A binder for this site has to satisfy two kinds of surface at once. One is a helix face where greasy side chains sit among positive charges; the other is a strand edge and its loops, rich in threonine, with scattered nonpolar and aromatic side chains. Oily groups are needed, but so are well-placed polar ones.

The target is RsmD from a Rhodospirillaceae bacterium, an enzyme that methylates a guanine in 16S ribosomal RNA. The structures here are models, and every outcome is a predicted change in binding, not a measurement.

Target sequence: MRIVAGANRGAKIITSESRELRPTSDRVRESLFNILDGGRYPNPYRNKLVIDAFAGTGALGLEAISRGASHVIFLEQAVTSLKVLFQNIRSINAQDITTVITGDATQFGQPSYERAGLVMLDPPYESQMGISCIKALKNNGWIGPDTLIVLEHSSKEKVCNPEWIKILDNRRYGSSHLTFMHEMA

Starting binder sequence: MDLEYFRKALKEFVEAGYDEEEAKYILRNMIRVEFGLIGKKEISEEDREKAEKLHKEVMKEFLERKKKQ

Computed backbone of the complex, before any changes:
């Protein structure tokens, strides 16, 4: 697995020795960022705060760093995932522009001092943890009117978005979907 | 909050084989979270001193536990 584009293009991303983690494929990550850069969404991440929820290896957030995000907050709780995540942050010297917040992303209670431009979530499939995390982030001030939300989920899942979220788009990649969402005006 | 708050995390990180640099980064971030310092552009001298003092204490305990392993 490698960073696809930007200042850190080609940097290797370490994956867990365990196969318990489901990493987002290079293809899905490349397609996501092609969509983010494609003009439909006015600059969701360049020079902005990005949140990578259910970070795992950090591949999504590290891609955003490479492409010009000013800061990435990673939400991750598994001790083995945190070790891999740090190794990947260190490999591109991103320690000073990243923050790892440990704990359950669905119970995230850290108050914000800045709104994110982009929130990317890759929760366990069919868990409904993604929507729970989005609610927690909103309640604590991380999501605002200009925040783009991208949820990766199984093709078999229904996204049960709360009434304050508008679904903007849904893209299918084999057994997975990317659903793009925004706060309602 | 104090060193005792971190005891479970220190045990888990030692058992998972964290090296000094890995522990330093993660524990600093955990302290920032608990002190409410995430996203602040300016941090008061008092908050900085409290966080740095606790970070030094937690890292000392990490290294002591790692030696005994």
């Amino acid at each position: 697995m490698r960073i696809v584009a930007g200042a850190n293009r080609g940097a290797k991303i370490i994956t867990s020795e365990s196969r318990e983690l489901r990493p987002t494929s290079d293809r899905v990550r490349e397609s996501l960022f092609n969509i983010l850069d494609g003009g439909r969404y006015p600059n969701p991440y360049r020079n902005k705060l990005v949140i990578d929820a259910f970070a795992g290896t950090g591949a999504l957030g590290l891609e955003a760093i490479s492409r010009g995000a000013s800061h990435v907050i990673f939400l991750e709780q598994a001790v083995t995932s945190l070790k891999v995540l740090f190794q990947n942050i260190r490999s591109i010297n991103a320690q000073d522009i990243t923050t790892v917040i440990t704990g359950d992303a669905t119970q995230f209670g850290q108050p914000s001092y800045e709104r994110a431009g982009l929130v990317m979530l890759d929760p366990p499939y069919e868990s409904q943890m993604g929507i729970s995390c989005i609610k927690a982030l909103k309640n604590n001030g991380w999501i605002g009117p200009d925040t783009l939300i991208v949820l990766e989920h199984s093709s078999k899942e229904k996204v049960c978005n709360p009434e304050w979220i508008k679904i903007l788009d849904n893209r299918r990649y084999g057994s997975s979907h990317l659903t793009f969402m925004h706060e309602m005006a | 909050m104090d060193l005792e708050y971190f005891r479970k995390a220190l045990k888990e990180f030692v058992e998972a084989g964290y090296d000094e640099e890995e522990a330093k980064y993660i524990l600093r971030n955990m302290i920032r979270v608990e002190f409410g310092l995430i996203g602040k552009k300016e941090i008061s001298e008092e908050d900085r001193e409290k966080a740095e003092k606790l970070h030094k204490e937690v890292m000392k305990e990490f290294l002591e536990r790692k030696k005994k392993q």

On the target, the helix face includes Val79, Lys83, Phe86 and Arg90, and the strand edge runs from Thr98 to Ile101. The binder meets the first with its helix 1, the following loop and the start of helix 2, and the second with the rest of helix 2 and the loop after it. Each step below tests mutations on the working design, the best found so far.

Step 1: glutamate 12 to valine

Glu12, in the binder's helix 1, packed against the target's Val79. The mutation replaced its charged side chain with a smaller, nonpolar one.

The variant ranked worse than the starting design, which remained the working design. The model could not place the valine with confidence. A nonpolar residue might seem a natural partner for Val79, so the contacts do not explain this result.

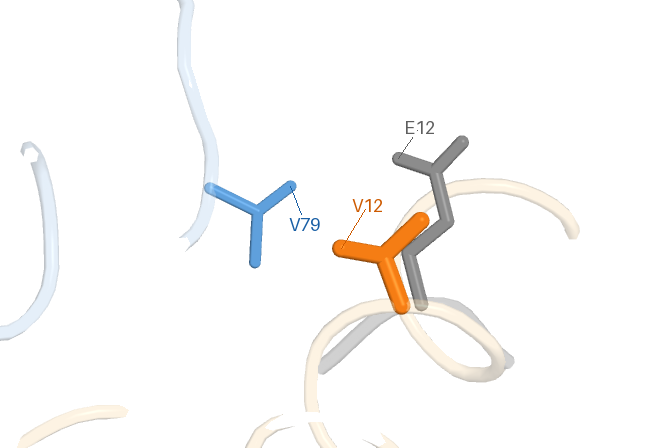
Glutamate 12 to valine, laid onto the earlier design's pose, with the old side chain gray, the new one orange and the target's Val79 blue. These views use one predicted model apiece and draw its polar contacts as dashes; a bond that most other predictions lack is treated as absent in the text.

Step 2: tyrosine 25 to phenylalanine

Tyr25, in helix 2, packed against the target's Phe86, Ile89, Gln95 and Val100, and hydrogen-bonded to Thr98. The mutation removed only its hydroxyl group.

This variant outperformed its parent in silico and became the working design. Phe25 kept all four packing contacts and lost the hydrogen bond. Nearby, the side chain of the binder's Asn29 gained a hydrogen bond to the backbone of Val100. A likely reason is that the aromatic ring matters more here than the hydroxyl, which is costly to bury among nonpolar groups.

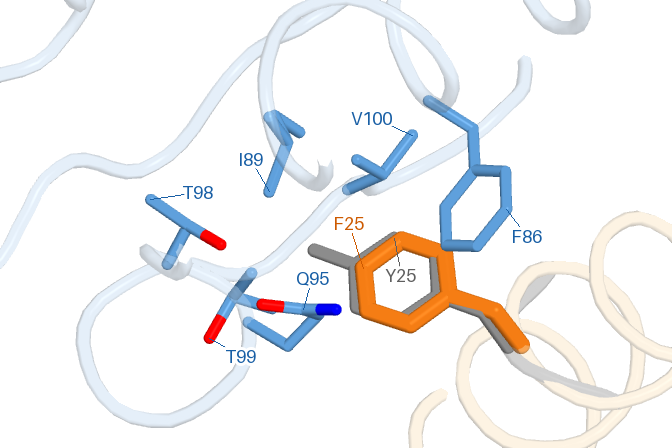
Tyrosine 25 to phenylalanine, with the target's Phe86, Ile89, Gln95, Thr98, Thr99 and Val100.

Step 3: isoleucine 38 to valine, with aspartate 47 to threonine

Ile38, in the loop after helix 2, packed against the target's Thr99 and Tyr113. Asp47, in helix 3, had no lasting contact with the target.

Predicted affinity was essentially unchanged, and neither mutation was carried forward. Val38 held the same two contacts, and Thr47 made none. Valine is only slightly smaller than isoleucine and equally nonpolar, which may be why so little changed.

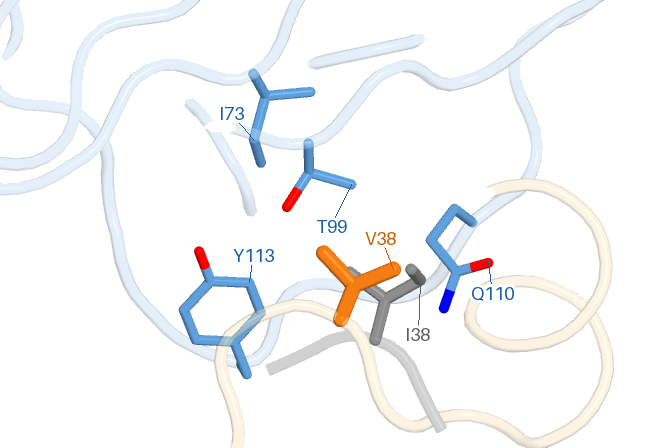
Isoleucine 38 to valine, with the target's Ile73, Thr99, Gln110 and Tyr113.

Step 4: asparagine 29 to methionine

Asn29, in helix 2, packed against the target's Val100, and its side chain hydrogen-bonded to that residue's backbone. Methionine is longer and cannot replace that bond.

The predicted effect was positive, so Met29 joined Phe25 in the working design. It packed against both Thr99 and Val100. The gain probably reflects the larger nonpolar surface, which appears to outweigh the lost hydrogen bond.

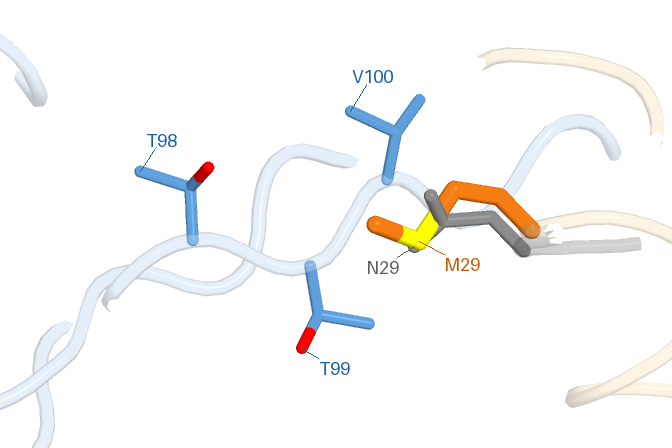
Asparagine 29 to methionine, with the target's Thr98, Thr99 and Val100.

Step 5: alanine 16 to leucine, with glutamate 21 to lysine

Ala16, near the end of helix 1, made only slight contact with the target's Val79 and Lys83. Glu21, in helix 2, packed against Phe86 and formed a salt bridge with Arg90.

The pair ranked far worse, and the working design stood. Neither new side chain had a confident placement. Lysine puts a positive charge where a negative one had paired with Arg90, so repulsion is a plausible cause, but the share due to Leu16 cannot be separated.

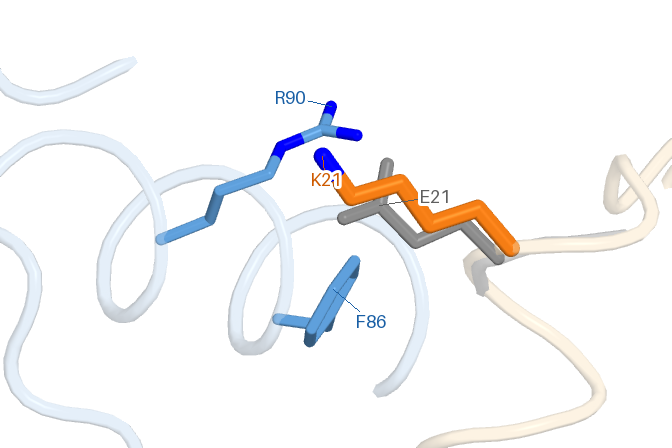
Glutamate 21 to lysine, laid onto the earlier design's pose, with the target's Phe86 and Arg90.

Step 6: methionine 30 to threonine

Met30, in helix 2, packed against the target's Thr102. Threonine is shorter and more polar.

The mutation is expected to hurt binding badly, and it was dropped. The model gave Thr30 no reliable position. The loss of methionine's length and nonpolar surface may be responsible.

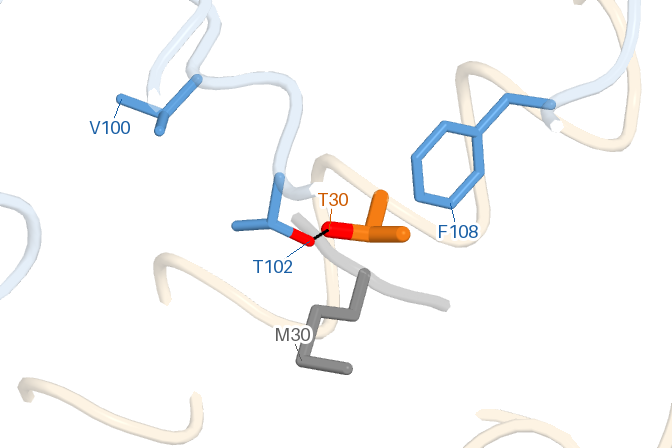
Methionine 30 to threonine, with the target's Val100, Thr102 and Phe108.

Step 7: methionine 29 to leucine

Met29, gained in Step 4, packed against the target's Thr99 and Val100. Leucine is also nonpolar, but branched and a little shorter.

In silico, the variant underperformed by a wide margin, so methionine stayed. Leu29 could not be placed confidently. The two side chains are so alike in character that the contacts offer no clear explanation for so large a drop.

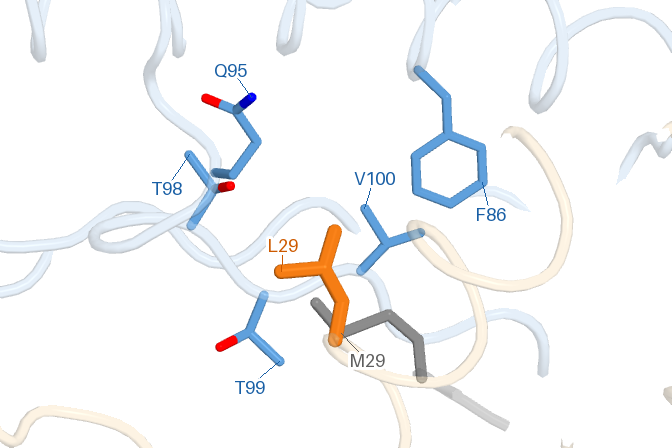
Methionine 29 to leucine, with the target's Phe86, Gln95, Thr98, Thr99 and Val100.

Step 8: phenylalanine 13 to lysine

Phe13, in helix 1, packed against the target's Val79. The mutation exchanged an aromatic ring for a flexible, positively charged chain.

Predicted affinity was far lower, and Phe13 was retained. No trustworthy pose emerged for Lys13. The likely reason is that a charged group is a poor substitute for a ring packed against a nonpolar valine.

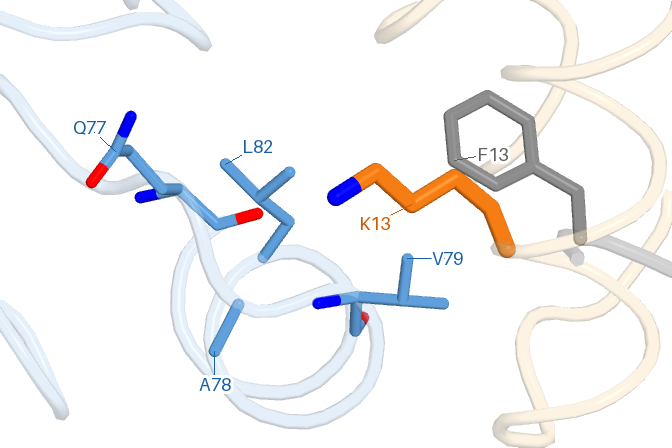
Phenylalanine 13 to lysine, laid onto the earlier design's pose, with the target's Gln77, Ala78, Val79 and Leu82.

Step 9: tyrosine 18 to methionine

Tyr18, in the loop between helices 1 and 2, packed against the target's Val79 and Lys83, and its side chain hydrogen-bonded to the backbone of both. Methionine keeps some bulk but loses the ring and the hydroxyl.

The variant ranked worse, leaving the working design as it was. Met18 grazed the same two residues, and elsewhere the binder's Glu22 lost its salt bridge with Lys83. Methionine cannot make tyrosine's hydrogen bonds, which probably accounts for part of the decline.

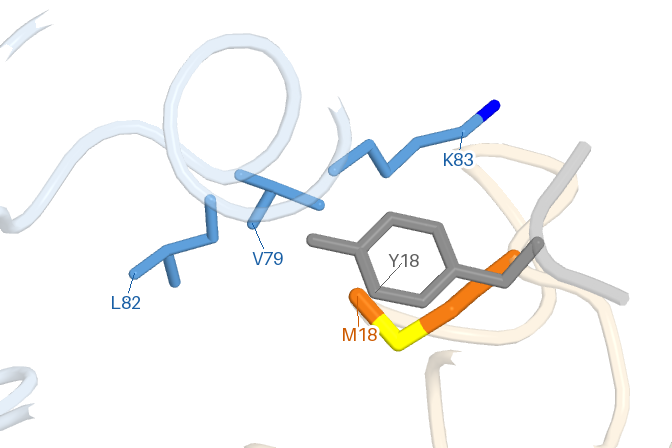
Tyrosine 18 to methionine, with the target's Val79, Leu82 and Lys83.

Step 10: valine 33 to threonine, with lysine 40 to proline

Val33, in helix 2, packed against the target's Ile101. Lys40, in the following loop, made only marginal contact with Ser112.

Together the mutations ranked better, and both entered the working design. Thr33 touched Val100, Ile101 and Gln110 lightly, while Pro40 packed against His71 and Tyr113. The binder's Ile38 also gained packing on Gln110. Proline's nonpolar ring may suit the aromatic Tyr113, but the two mutations were never tested apart, so neither can be credited.

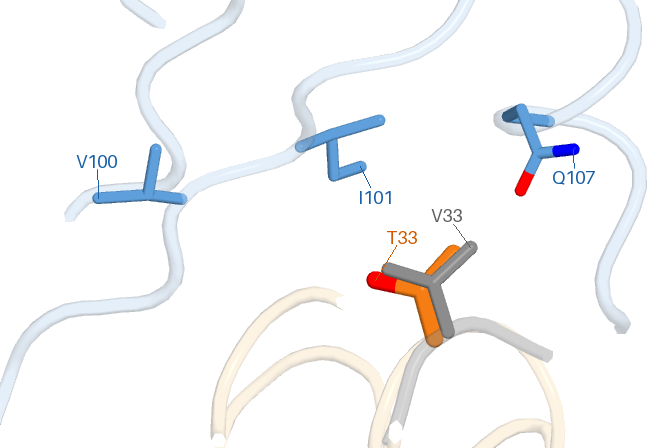
Valine 33 to threonine, with the target's Val100, Ile101 and Gln107.

Step 11: isoleucine 38 to proline

In the updated working design, Ile38 packed against the target's Ile73, Ile101, Gln110 and Trp142. Proline is smaller and more rigid.

The predicted effect was negative, and isoleucine was kept. Pro38 packed only against Thr99. The smaller side chain probably gave up too much nonpolar contact.

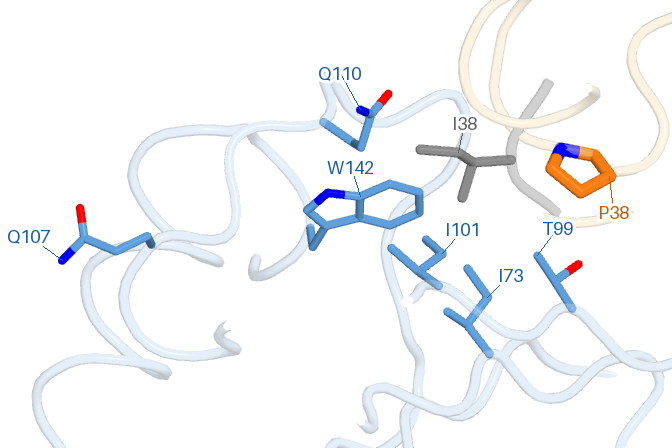
Isoleucine 38 to proline, with the target's Ile73, Thr99, Ile101, Gln107, Gln110 and Trp142.

Step 12: isoleucine 26 to leucine, with isoleucine 38 to proline

Ile26, in helix 2, packed against the target's Leu82. Ile38 had the four partners listed in Step 11, and its change to proline was now paired with a second mutation.

This combination ranked far worse and was set aside. Leu26 packed against both Leu82 and Val100, while Pro38 kept only Trp142. Proline 38 was already unfavorable alone, and its lost contacts probably contributed here too; the contacts at Leu26 do not explain the steeper fall.

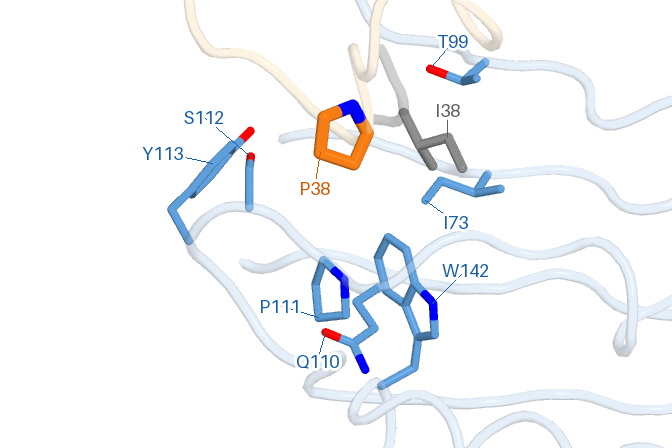
Isoleucine 38 to proline in the paired variant, with the target's Ile73, Thr99, Gln110, Pro111, Ser112, Tyr113 and Trp142.

Step 13: tyrosine 5 to phenylalanine

Tyr5, in helix 1, had no lasting contact with the target. As at position 25, the mutation removed a hydroxyl.

The variant ranked level with the working design, which was left unchanged. Phe5 made no steady contact either, so a negligible effect is unsurprising.

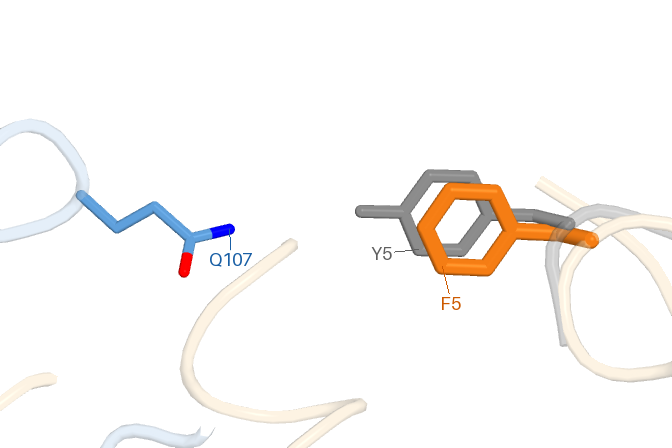
Tyrosine 5 to phenylalanine, with the target's Gln107.

Step 14: glutamate 21 to methionine

Glu21 packed against the target's Phe86 and Arg90 and formed a salt bridge with Arg90. Methionine is similar in length but uncharged.

The mutation is expected to hurt, so glutamate stayed. Met21 still packed against both residues, but the salt bridge was gone. Since the packing survived, the missing charge is the likeliest cause.

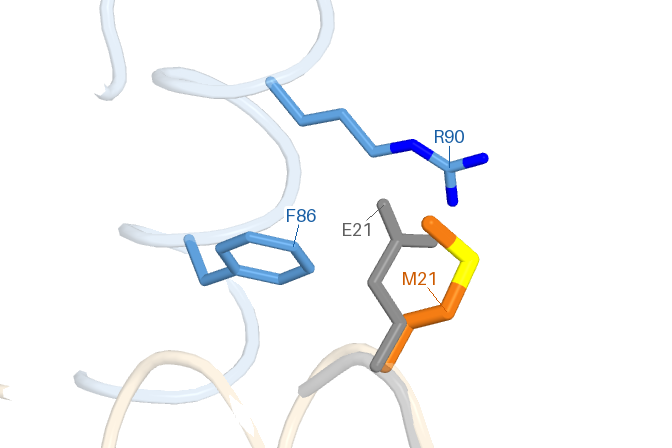
Glutamate 21 to methionine, with the target's Phe86 and Arg90.

Step 15: isoleucine 38 to proline, with isoleucine 43 to tyrosine

Ile38 still packed against Ile73, Ile101, Gln110 and Trp142. Ile43, farther along the same loop, had no steady contact with the target.

Predicted affinity fell sharply, and neither mutation was kept. Neither new residue could be placed with confidence. The loss of Ile38's nonpolar contacts probably contributed, but what Tyr43 added is unclear.

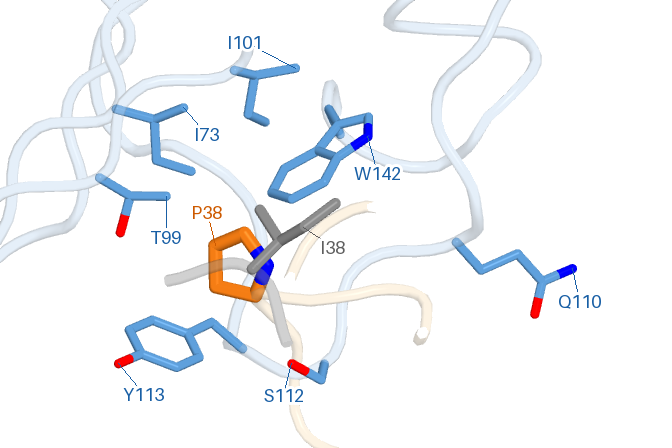
Isoleucine 38 to proline in the variant that also carries tyrosine 43, with the target's Ile73, Thr99, Ile101, Gln110, Ser112, Tyr113 and Trp142.

Step 16: methionine 30 to histidine

Met30 packed against the target's Thr102. Histidine is bulkier than the threonine tried in Step 6, and it too is polar.

The variant underperformed the working design in silico, and methionine remained. His30 formed a hydrogen bond to Thr102, while Ile38 lost its packing on Ile101. The new polar contact apparently did not make up for methionine's nonpolar surface.

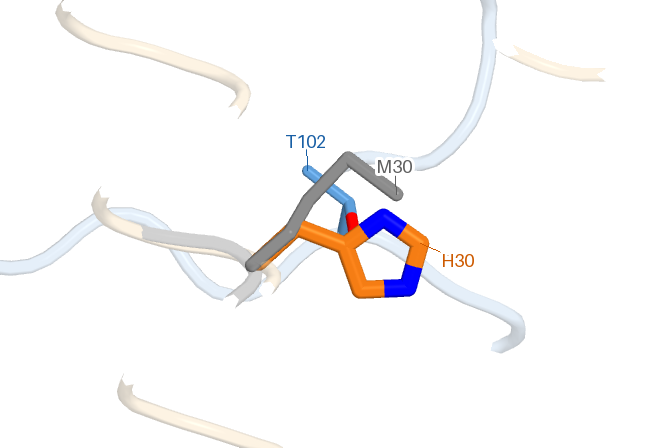
Methionine 30 to histidine, with the target's Thr102.

The final design

The best design overall was the one completed in Step 10, carrying Phe25, Met29, Thr33 and Pro40. It ranked far better than the starting design, and its modelled interface is confident.

Final binder sequence: MDLEYFRKALKEFVEAGYDEEEAKFILRMMIRTEFGLIGPKEISEEDREKAEKLHKEVMKEFLERKKKQ

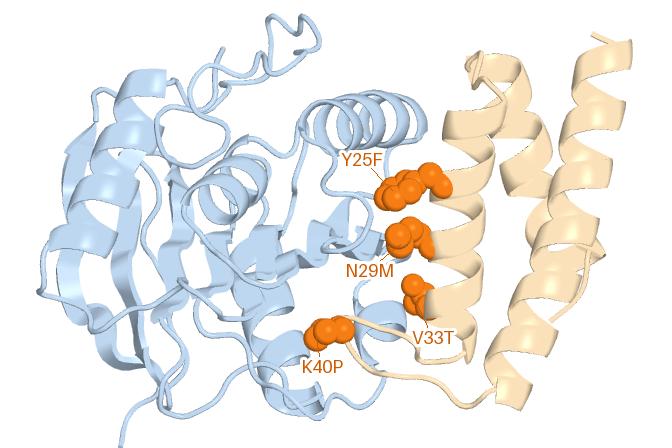
The whole final complex, with the target pale blue, the binder pale orange and the side chains that differ from the start shown as orange spheres.

What this target wants from a binder

Against the target's helix face, the predictions favor Phe13 on Val79, and Tyr18, which adds hydrogen bonds to the backbone of Val79 and Lys83. They also favor a negative charge at position 21, opposite Arg90. Glu22 makes a similar salt bridge with Lys83, though it was never mutated. Glu12 was preferred to valine, for reasons that remain unclear.

Along the strand edge, the predictions favor an aromatic ring without a hydroxyl at position 25 and methionine at both 29 and 30. Position 38 wants a branched nonpolar side chain: isoleucine serves well, and valine looked equivalent when tested alongside a second change. Thr33 and Pro40 are supported only as a pair.

The predictions advise against positive charge at position 13, and probably at 21; against polar replacements for Met30; and against proline at 38. Leucine is no safe stand-in for Met29. Polar contacts should be judged case by case: those of Tyr18 and Glu21 seem worth keeping, while those of Tyr25 and Asn29 were given up to predicted advantage.